Target, a HET-domain-containing protein from Pleosporales: MRLLREHCDNWGGITFGLAEFHSNNPRYVIFSHTWGADDQEVTFKDIVENSIAARNKAGYAKLLFCAKQAADHGLRYFWIDTCCIDKSSSAELSEAINSMFRSYKNAAACFVFLADVSSYDFRVDNRCFEKSRWFTRGWTLQELVAPERIEFYTKDAERIGTRDDLLPHIVEATGISTEAVQGCPLGYFSVR

Starting design, a 63-residue minibinder: QYEYNKKKERNLSYLISMLRVKISQTDDPKLRERYKKELEEAKKEFRRVKRRLERLERERRSR

The site combined a strand-and-loop segment of the target, from Glu6 to Ile14, with a mostly helical surface comprising Gln40 and residues from Arg55 to Asp72. The binder's first helix lay across both, while its second helix reached the segment around target Trp11. The structures were all predicted, and every effect on binding was a computational judgment of the modelled interface rather than a measurement.

## Mutant 1: Ser13Ile

Binder Ser13, on the first helix, rested against target Ile14. With isoleucine there, the mutant ranked far lower than the starting design and was dropped.

Ile13 reached target Cys8 and Gly12 as well as Ile14, but other contacts suffered. Binder Ser17 lost its hydrogen bond to the target Ile14 backbone, binder Ile16 left target Gly12, and binder Phe46 left target Cys8. The bulky, branched side chain probably wedged the helix away from the strand.

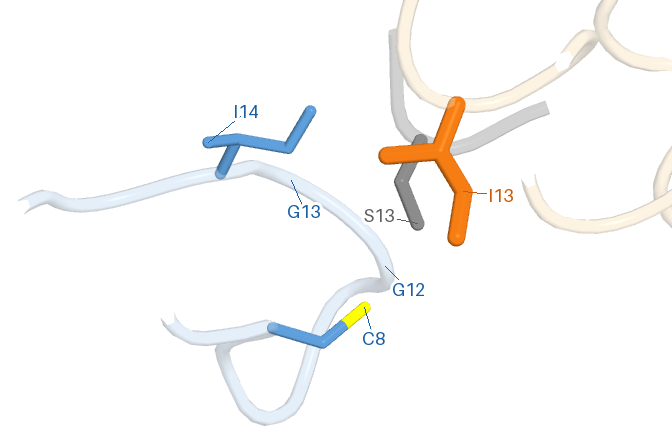
Ser13Ile, with the old side chain in gray, the new one in orange, and target Cys8, Gly12, Gly13 and Ile14 in blue. These views use one predicted model apiece and draw its polar contacts as dashes; the description keeps to bonds found in a majority of the models.

## Mutant 2: Ser17Asn

One turn along, binder Ser17 hydrogen-bonded to the backbone of target Ile14 and touched target Leu64. The asparagine mutant ranked higher and became the working design.

Asn17 bonded to the backbones of both target Gly12 and Ile14, and nestled against target Gly13, Ile14 and Leu64. Binder Lys50 also gained contact with target Asn10, although binder Ile16 and Phe46 lost target Gly12 and Cys8, respectively. An amide reaches farther than a hydroxyl and has separate donor and acceptor groups, which likely suited the accessible backbone of this glycine-rich strand.

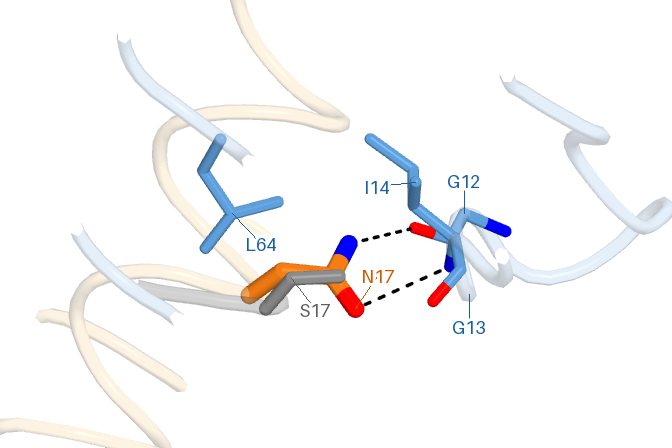
Ser17Asn beside target Gly12, Gly13, Ile14 and Leu64.

## Mutant 3: Arg10Glu/Met18Lys

In the working design's first helix, Arg10 lay against target Ala71, and Met18 covered target Ala61 and Leu64. Replacing both gave a mutant that ranked lower.

Glu10 had no lasting partner and Lys18 only grazed target Leu64, though binder Lys7 gained a salt bridge to target Asp72. Putting a charge on a hydrophobic patch may have hurt, as may bringing glutamate near the target's acidic residues. The two effects could not be separated.

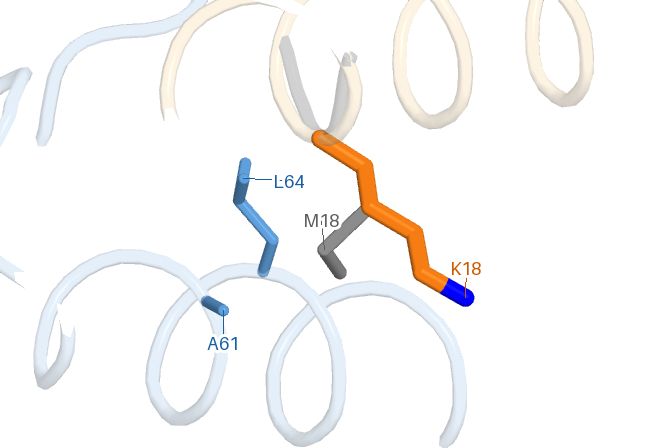
Met18Lys with target Ala61 and Leu64.

## Mutant 4: Asn11Gly

Binder Asn11, on the first helix, only brushed target Lys68. Glycine left the ranking about the same and was not kept. Gly11 made no consistent contact, suggesting that this side chain had contributed little to the interface.

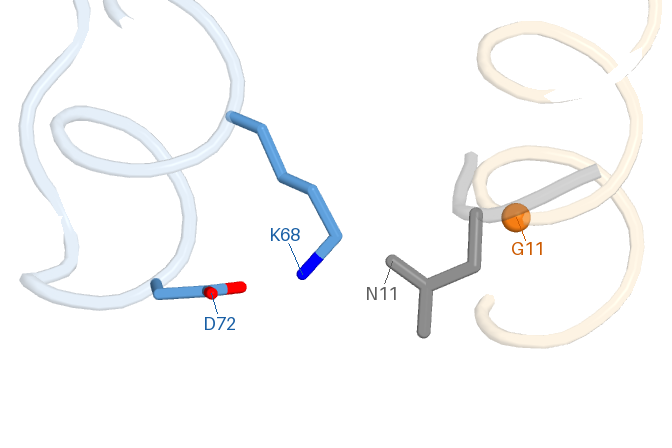
Asn11Gly near target Lys68 and Asp72.

## Mutant 5: Arg20His

Farther along that helix, binder Arg20 made marginal contact with target Asn56. The histidine mutant ranked about level with the working design, so arginine stayed. His20 skimmed the same residue, apparently leaving little gained or lost.

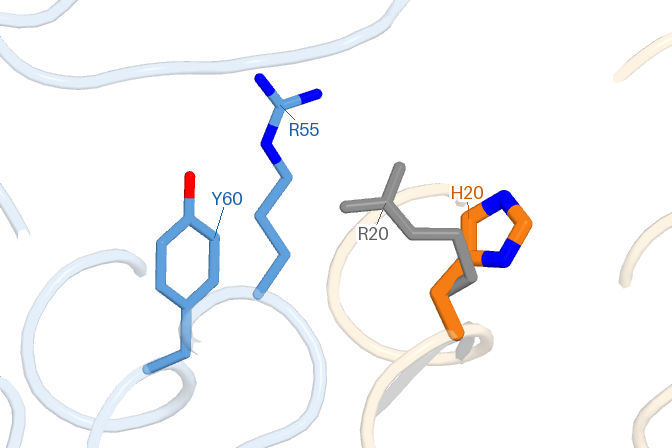
Arg20His with target Arg55 and Tyr60.

## Mutant 6: Ser13Ala/Gln25Lys

Binder Ser13 sat against target Gly12 and Ile14. Gln25, at the far end of the binder's first helix, hydrogen-bonded to target Gln40 and the target Asn56 backbone while touching target Ala58. This pair of replacements ranked lower.

Ala13 kept serine's contacts, whereas Lys25 kept only the bond to target Gln40. That made lysine the likelier cause, although this mutant alone could not establish it.

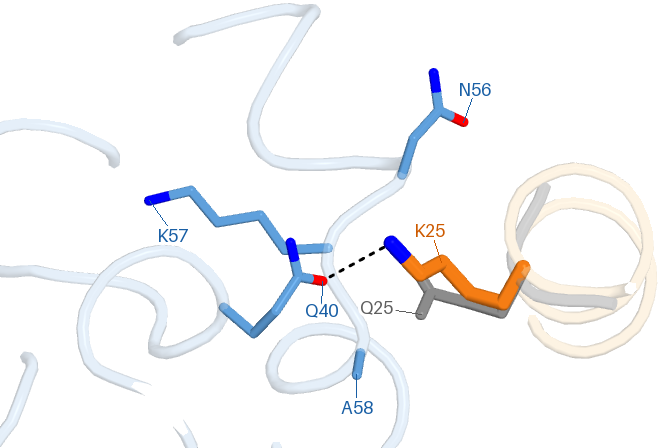
Gln25Lys among target Gln40, Asn56, Lys57 and Ala58.

## Mutant 7: Asn17Leu/Lys50Ser

Binder Asn17 bonded to the target backbone at Gly12 and Ile14, and binder Lys50, on the second helix, touched and hydrogen-bonded to target Asn10. The double mutant ranked far lower.

It could not be placed reliably on the target, so its contacts were unknown. Leucine's side chain cannot form asparagine's hydrogen bonds, a plausible explanation, but shortening Lys50 may also have contributed.

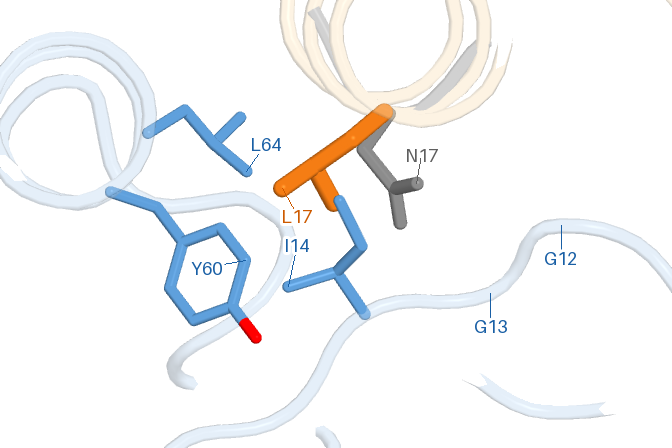
Asn17Leu, superimposed on the working design's pose, with target Gly12, Gly13, Ile14, Tyr60 and Leu64.

## Mutant 8: Arg10Lys

Binder Arg10, which leaned on target Ala71, became lysine. The ranking hardly moved, and arginine was retained. Lys10 formed a salt bridge with target Glu6, so it seemed to trade one contact for another of similar value while preserving the positive charge.

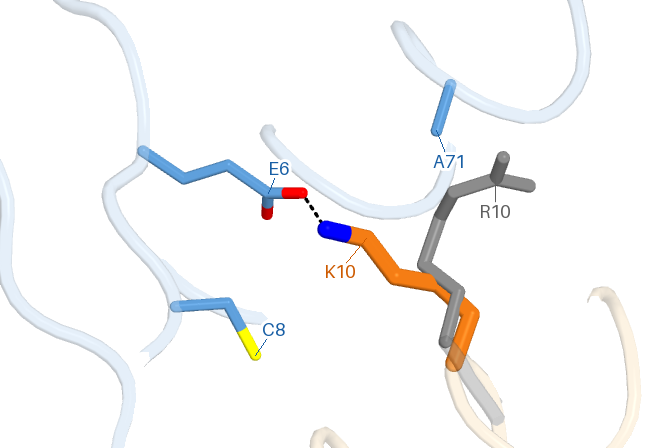
Arg10Lys with target Glu6, Cys8 and Ala71.

## Mutant 9: Ser13Thr

This replacement added a methyl group to binder Ser13, where it met target Gly12 and Ile14. It ranked lower than the working design.

Thr13 touched the same residues. Elsewhere, binder Arg10 gained a salt bridge to target Asp72, and binder Lys50 lost its packing against target Asn10. The local contacts did not explain the drop, but threonine shares isoleucine's branching close to the backbone, which may have fitted poorly here.

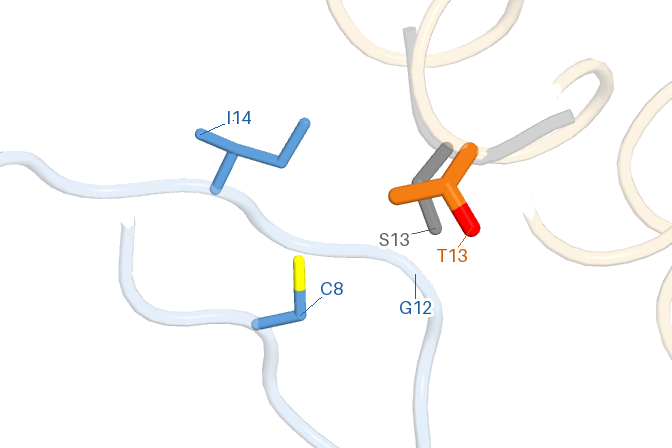
Ser13Thr next to target Cys8, Gly12 and Ile14.

## Mutant 10: Arg20Lys/Gln25Leu

Binder Arg20 scarcely reached target Asn56, while binder Gln25 bridged target Gln40 and the Asn56 backbone alongside Ala58. With both replaced, the design ranked lower.

Lys20 found no stable partner, and Leu25 retained only the contact with target Ala58. Since position 20 had already tolerated histidine, the loss of glutamine's hydrogen bonds was the more probable cause.

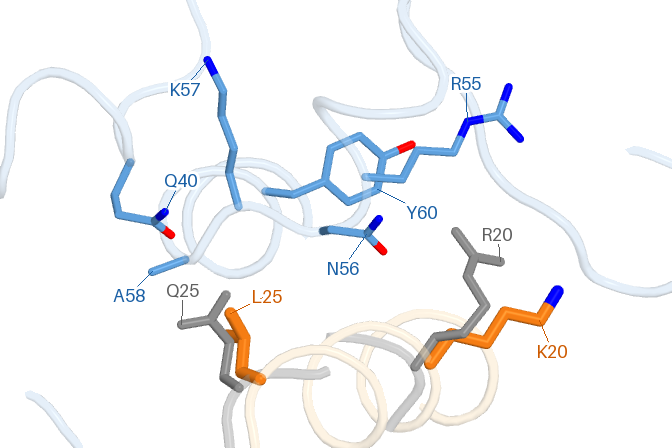
Arg20Lys/Gln25Leu with target Gln40, Arg55, Asn56, Lys57, Ala58 and Tyr60.

## Mutant 11: Ser13Ala/Lys50Phe

Binder Ser13 adjoined target Gly12 and Ile14, and binder Lys50 hydrogen-bonded to target Asn10. This combination ranked higher, and both replacements joined Asn17 in the working design.

Ala13 preserved serine's contacts, and Phe50 lay against target Asn10 without the hydrogen bond. On the binder's second helix, Phe46 regained target Cys8 and Arg47 met target Trp11. The aromatic ring may have seated that helix better against the loop, while alanine offered a small, helix-favoring side chain. Neither replacement was tested alone, so the credit belonged to the pair.

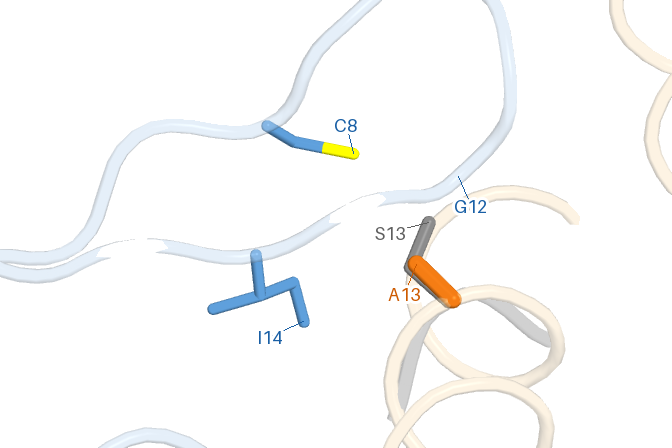
Ser13Ala beside target Cys8, Gly12 and Ile14.

## Mutant 12: Arg52Ile

Binder Arg52, on the second helix, had no persistent contact with the target. Isoleucine ranked about the same and was not adopted. It made no lasting contact either, as expected for a position outside the interface.

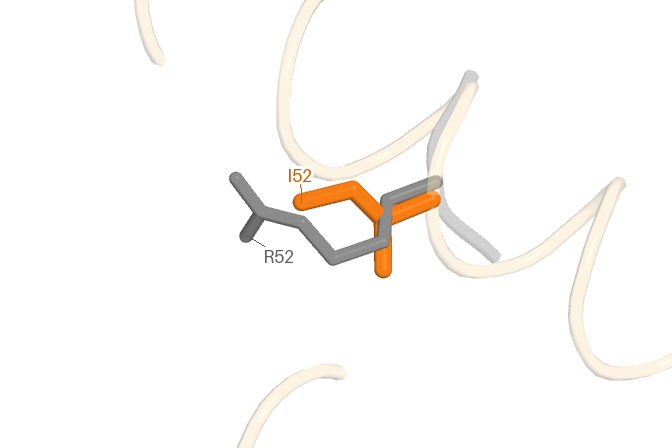
Arg52Ile, with no target residue close enough to be drawn.

## Mutant 13: Met18Leu/Phe46Trp

Binder Met18 spanned target Ala61 and Leu64, while binder Phe46 fitted against target Cys8, Asn10, Trp11 and Gly12. Together, the replacements ranked lower.

Leu18 no longer reached target Leu64, Trp46 lost target Cys8, and binder Arg47 came away from target Trp11. Either leucine's shorter reach or tryptophan's bulk could have loosened the fit.

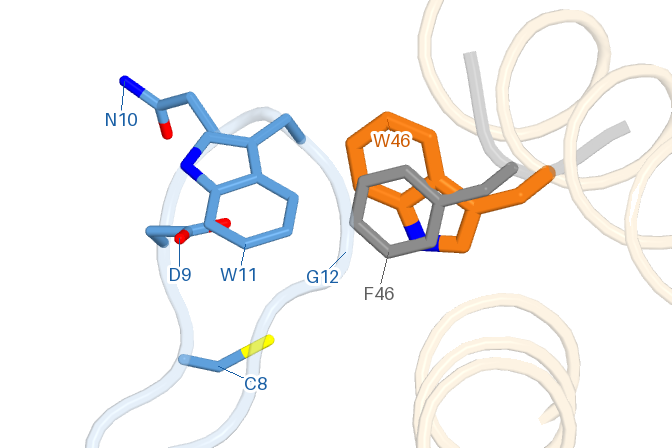
Phe46Trp with target Cys8, Asp9, Asn10, Trp11 and Gly12.

## Mutant 14: Phe46Trp

Here binder Phe46, seated against target Cys8 and Asn10 through Gly12, was replaced on its own. This mutant also ranked lower.

Trp46 again missed target Cys8, and binder Arg47 again lost target Trp11. Tryptophan was therefore enough to cause a drop, probably because its larger ring matched the loop less well. Whether Met18Leu carried its own cost remained open.

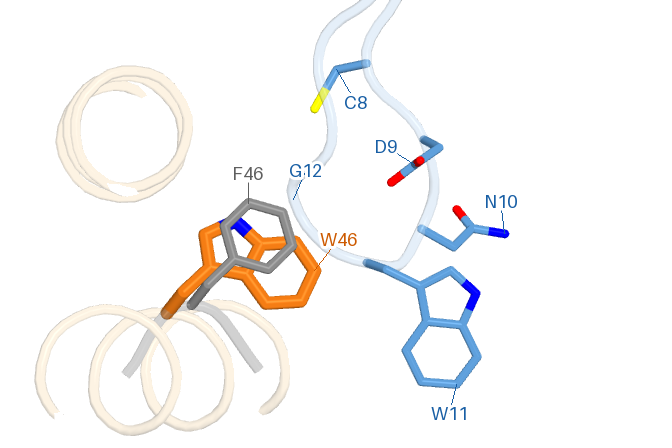
Phe46Trp alongside target residues Cys8 through Gly12.

## Mutant 15: Gln25Lys

Binder Gln25 still linked target Gln40 to the target Asn56 backbone and touched target Ala58. Lysine, as the sole replacement, ranked lower.

Only the bond to target Gln40 survived, supporting the earlier reading of Ser13Ala/Gln25Lys. Lysine's side chain can donate hydrogen bonds but cannot accept them, and its length and charge likely suited this spot less well than a neutral amide.

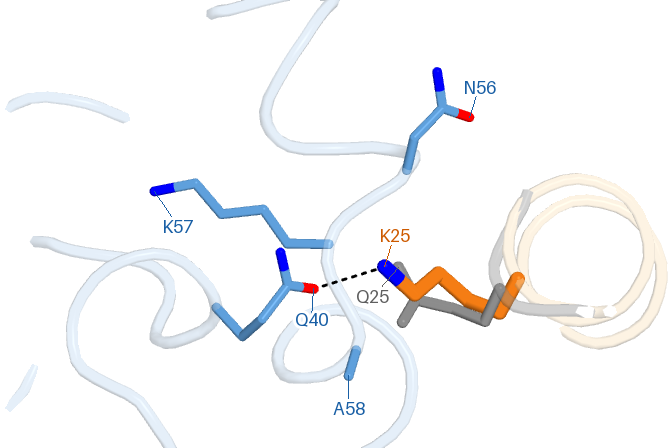
Gln25Lys with target Gln40, Asn56, Lys57 and Ala58.

## Mutant 16: Gln25Asn/Phe46Trp

This mutant shortened binder Gln25, which engaged target Gln40, Asn56 and Ala58, and enlarged binder Phe46, which met target Cys8 and the adjoining loop. It ranked lower, leaving the working design unchanged.

Asn25 kept its other partners but lost target Gln40, and Trp46 lost target Cys8. Binder Ser24 switched its hydrogen bond from the backbone of target Asn56 to the side chain, while binder Arg47 and Phe50 lost target Trp11 and Asn10, respectively. Asparagine seemed too short to bridge the site, but tryptophan alone had already ranked lower, so asparagine's share was uncertain.

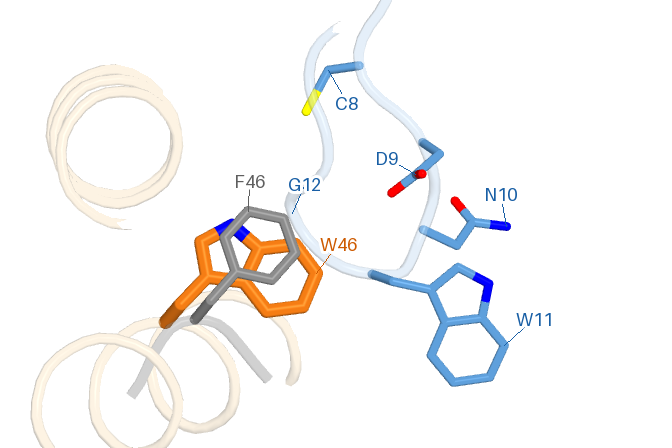
Phe46Trp near target Cys8, Asp9, Asn10, Trp11 and Gly12.

## What the predictions favored

The best design overall, Ser13Ala/Ser17Asn/Lys50Phe, ranked higher than the start and had a confidently predicted interface.

Final sequence: QYEYNKKKERNLAYLINMLRVKISQTDDPKLRERYKKELEEAKKEFRRVFRRLERLERERRSR

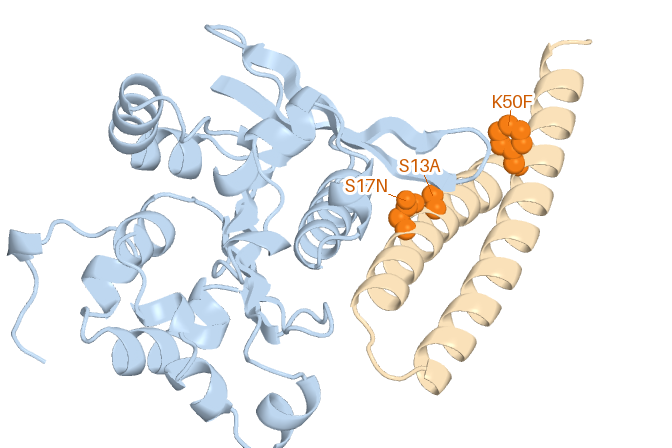
The final complex, with the target in pale blue, the binder in pale orange, and the Ser13Ala, Ser17Asn and Lys50Phe side chains as orange spheres.

The predictions favored amides facing the target's accessible backbone: asparagine at binder position 17 for target Gly12 and Ile14, and glutamine at binder position 25 to bridge target Asn56 and Gln40. They also favored binder Phe46 against the target's Asn10 and Trp11 loop, and the pairing of a small Ala13 with an aromatic Phe50 on the binder.

Around these, the best model kept hydrophobic Met18 over target Ala61 and Leu64, and positive Arg10 paired with target Asp72. Binder Tyr14 engaged target Glu6, Ile14, Ala67 and Lys68, while binder Val21 and Ser24 met target Tyr60 and Asn56, respectively. These last three binder positions were never varied, so their preferences remained untested.

For predicted binding, the binder replacements to avoid were isoleucine or threonine at 13, lysine at 25 and tryptophan at 46. Leucine at 17 or 25, glutamate at 10 and lysine at 18 also looked unfavorable, though each appeared only in a double mutant. Binder positions 11, 20 and 52 tolerated the single replacements tried but offered no gain.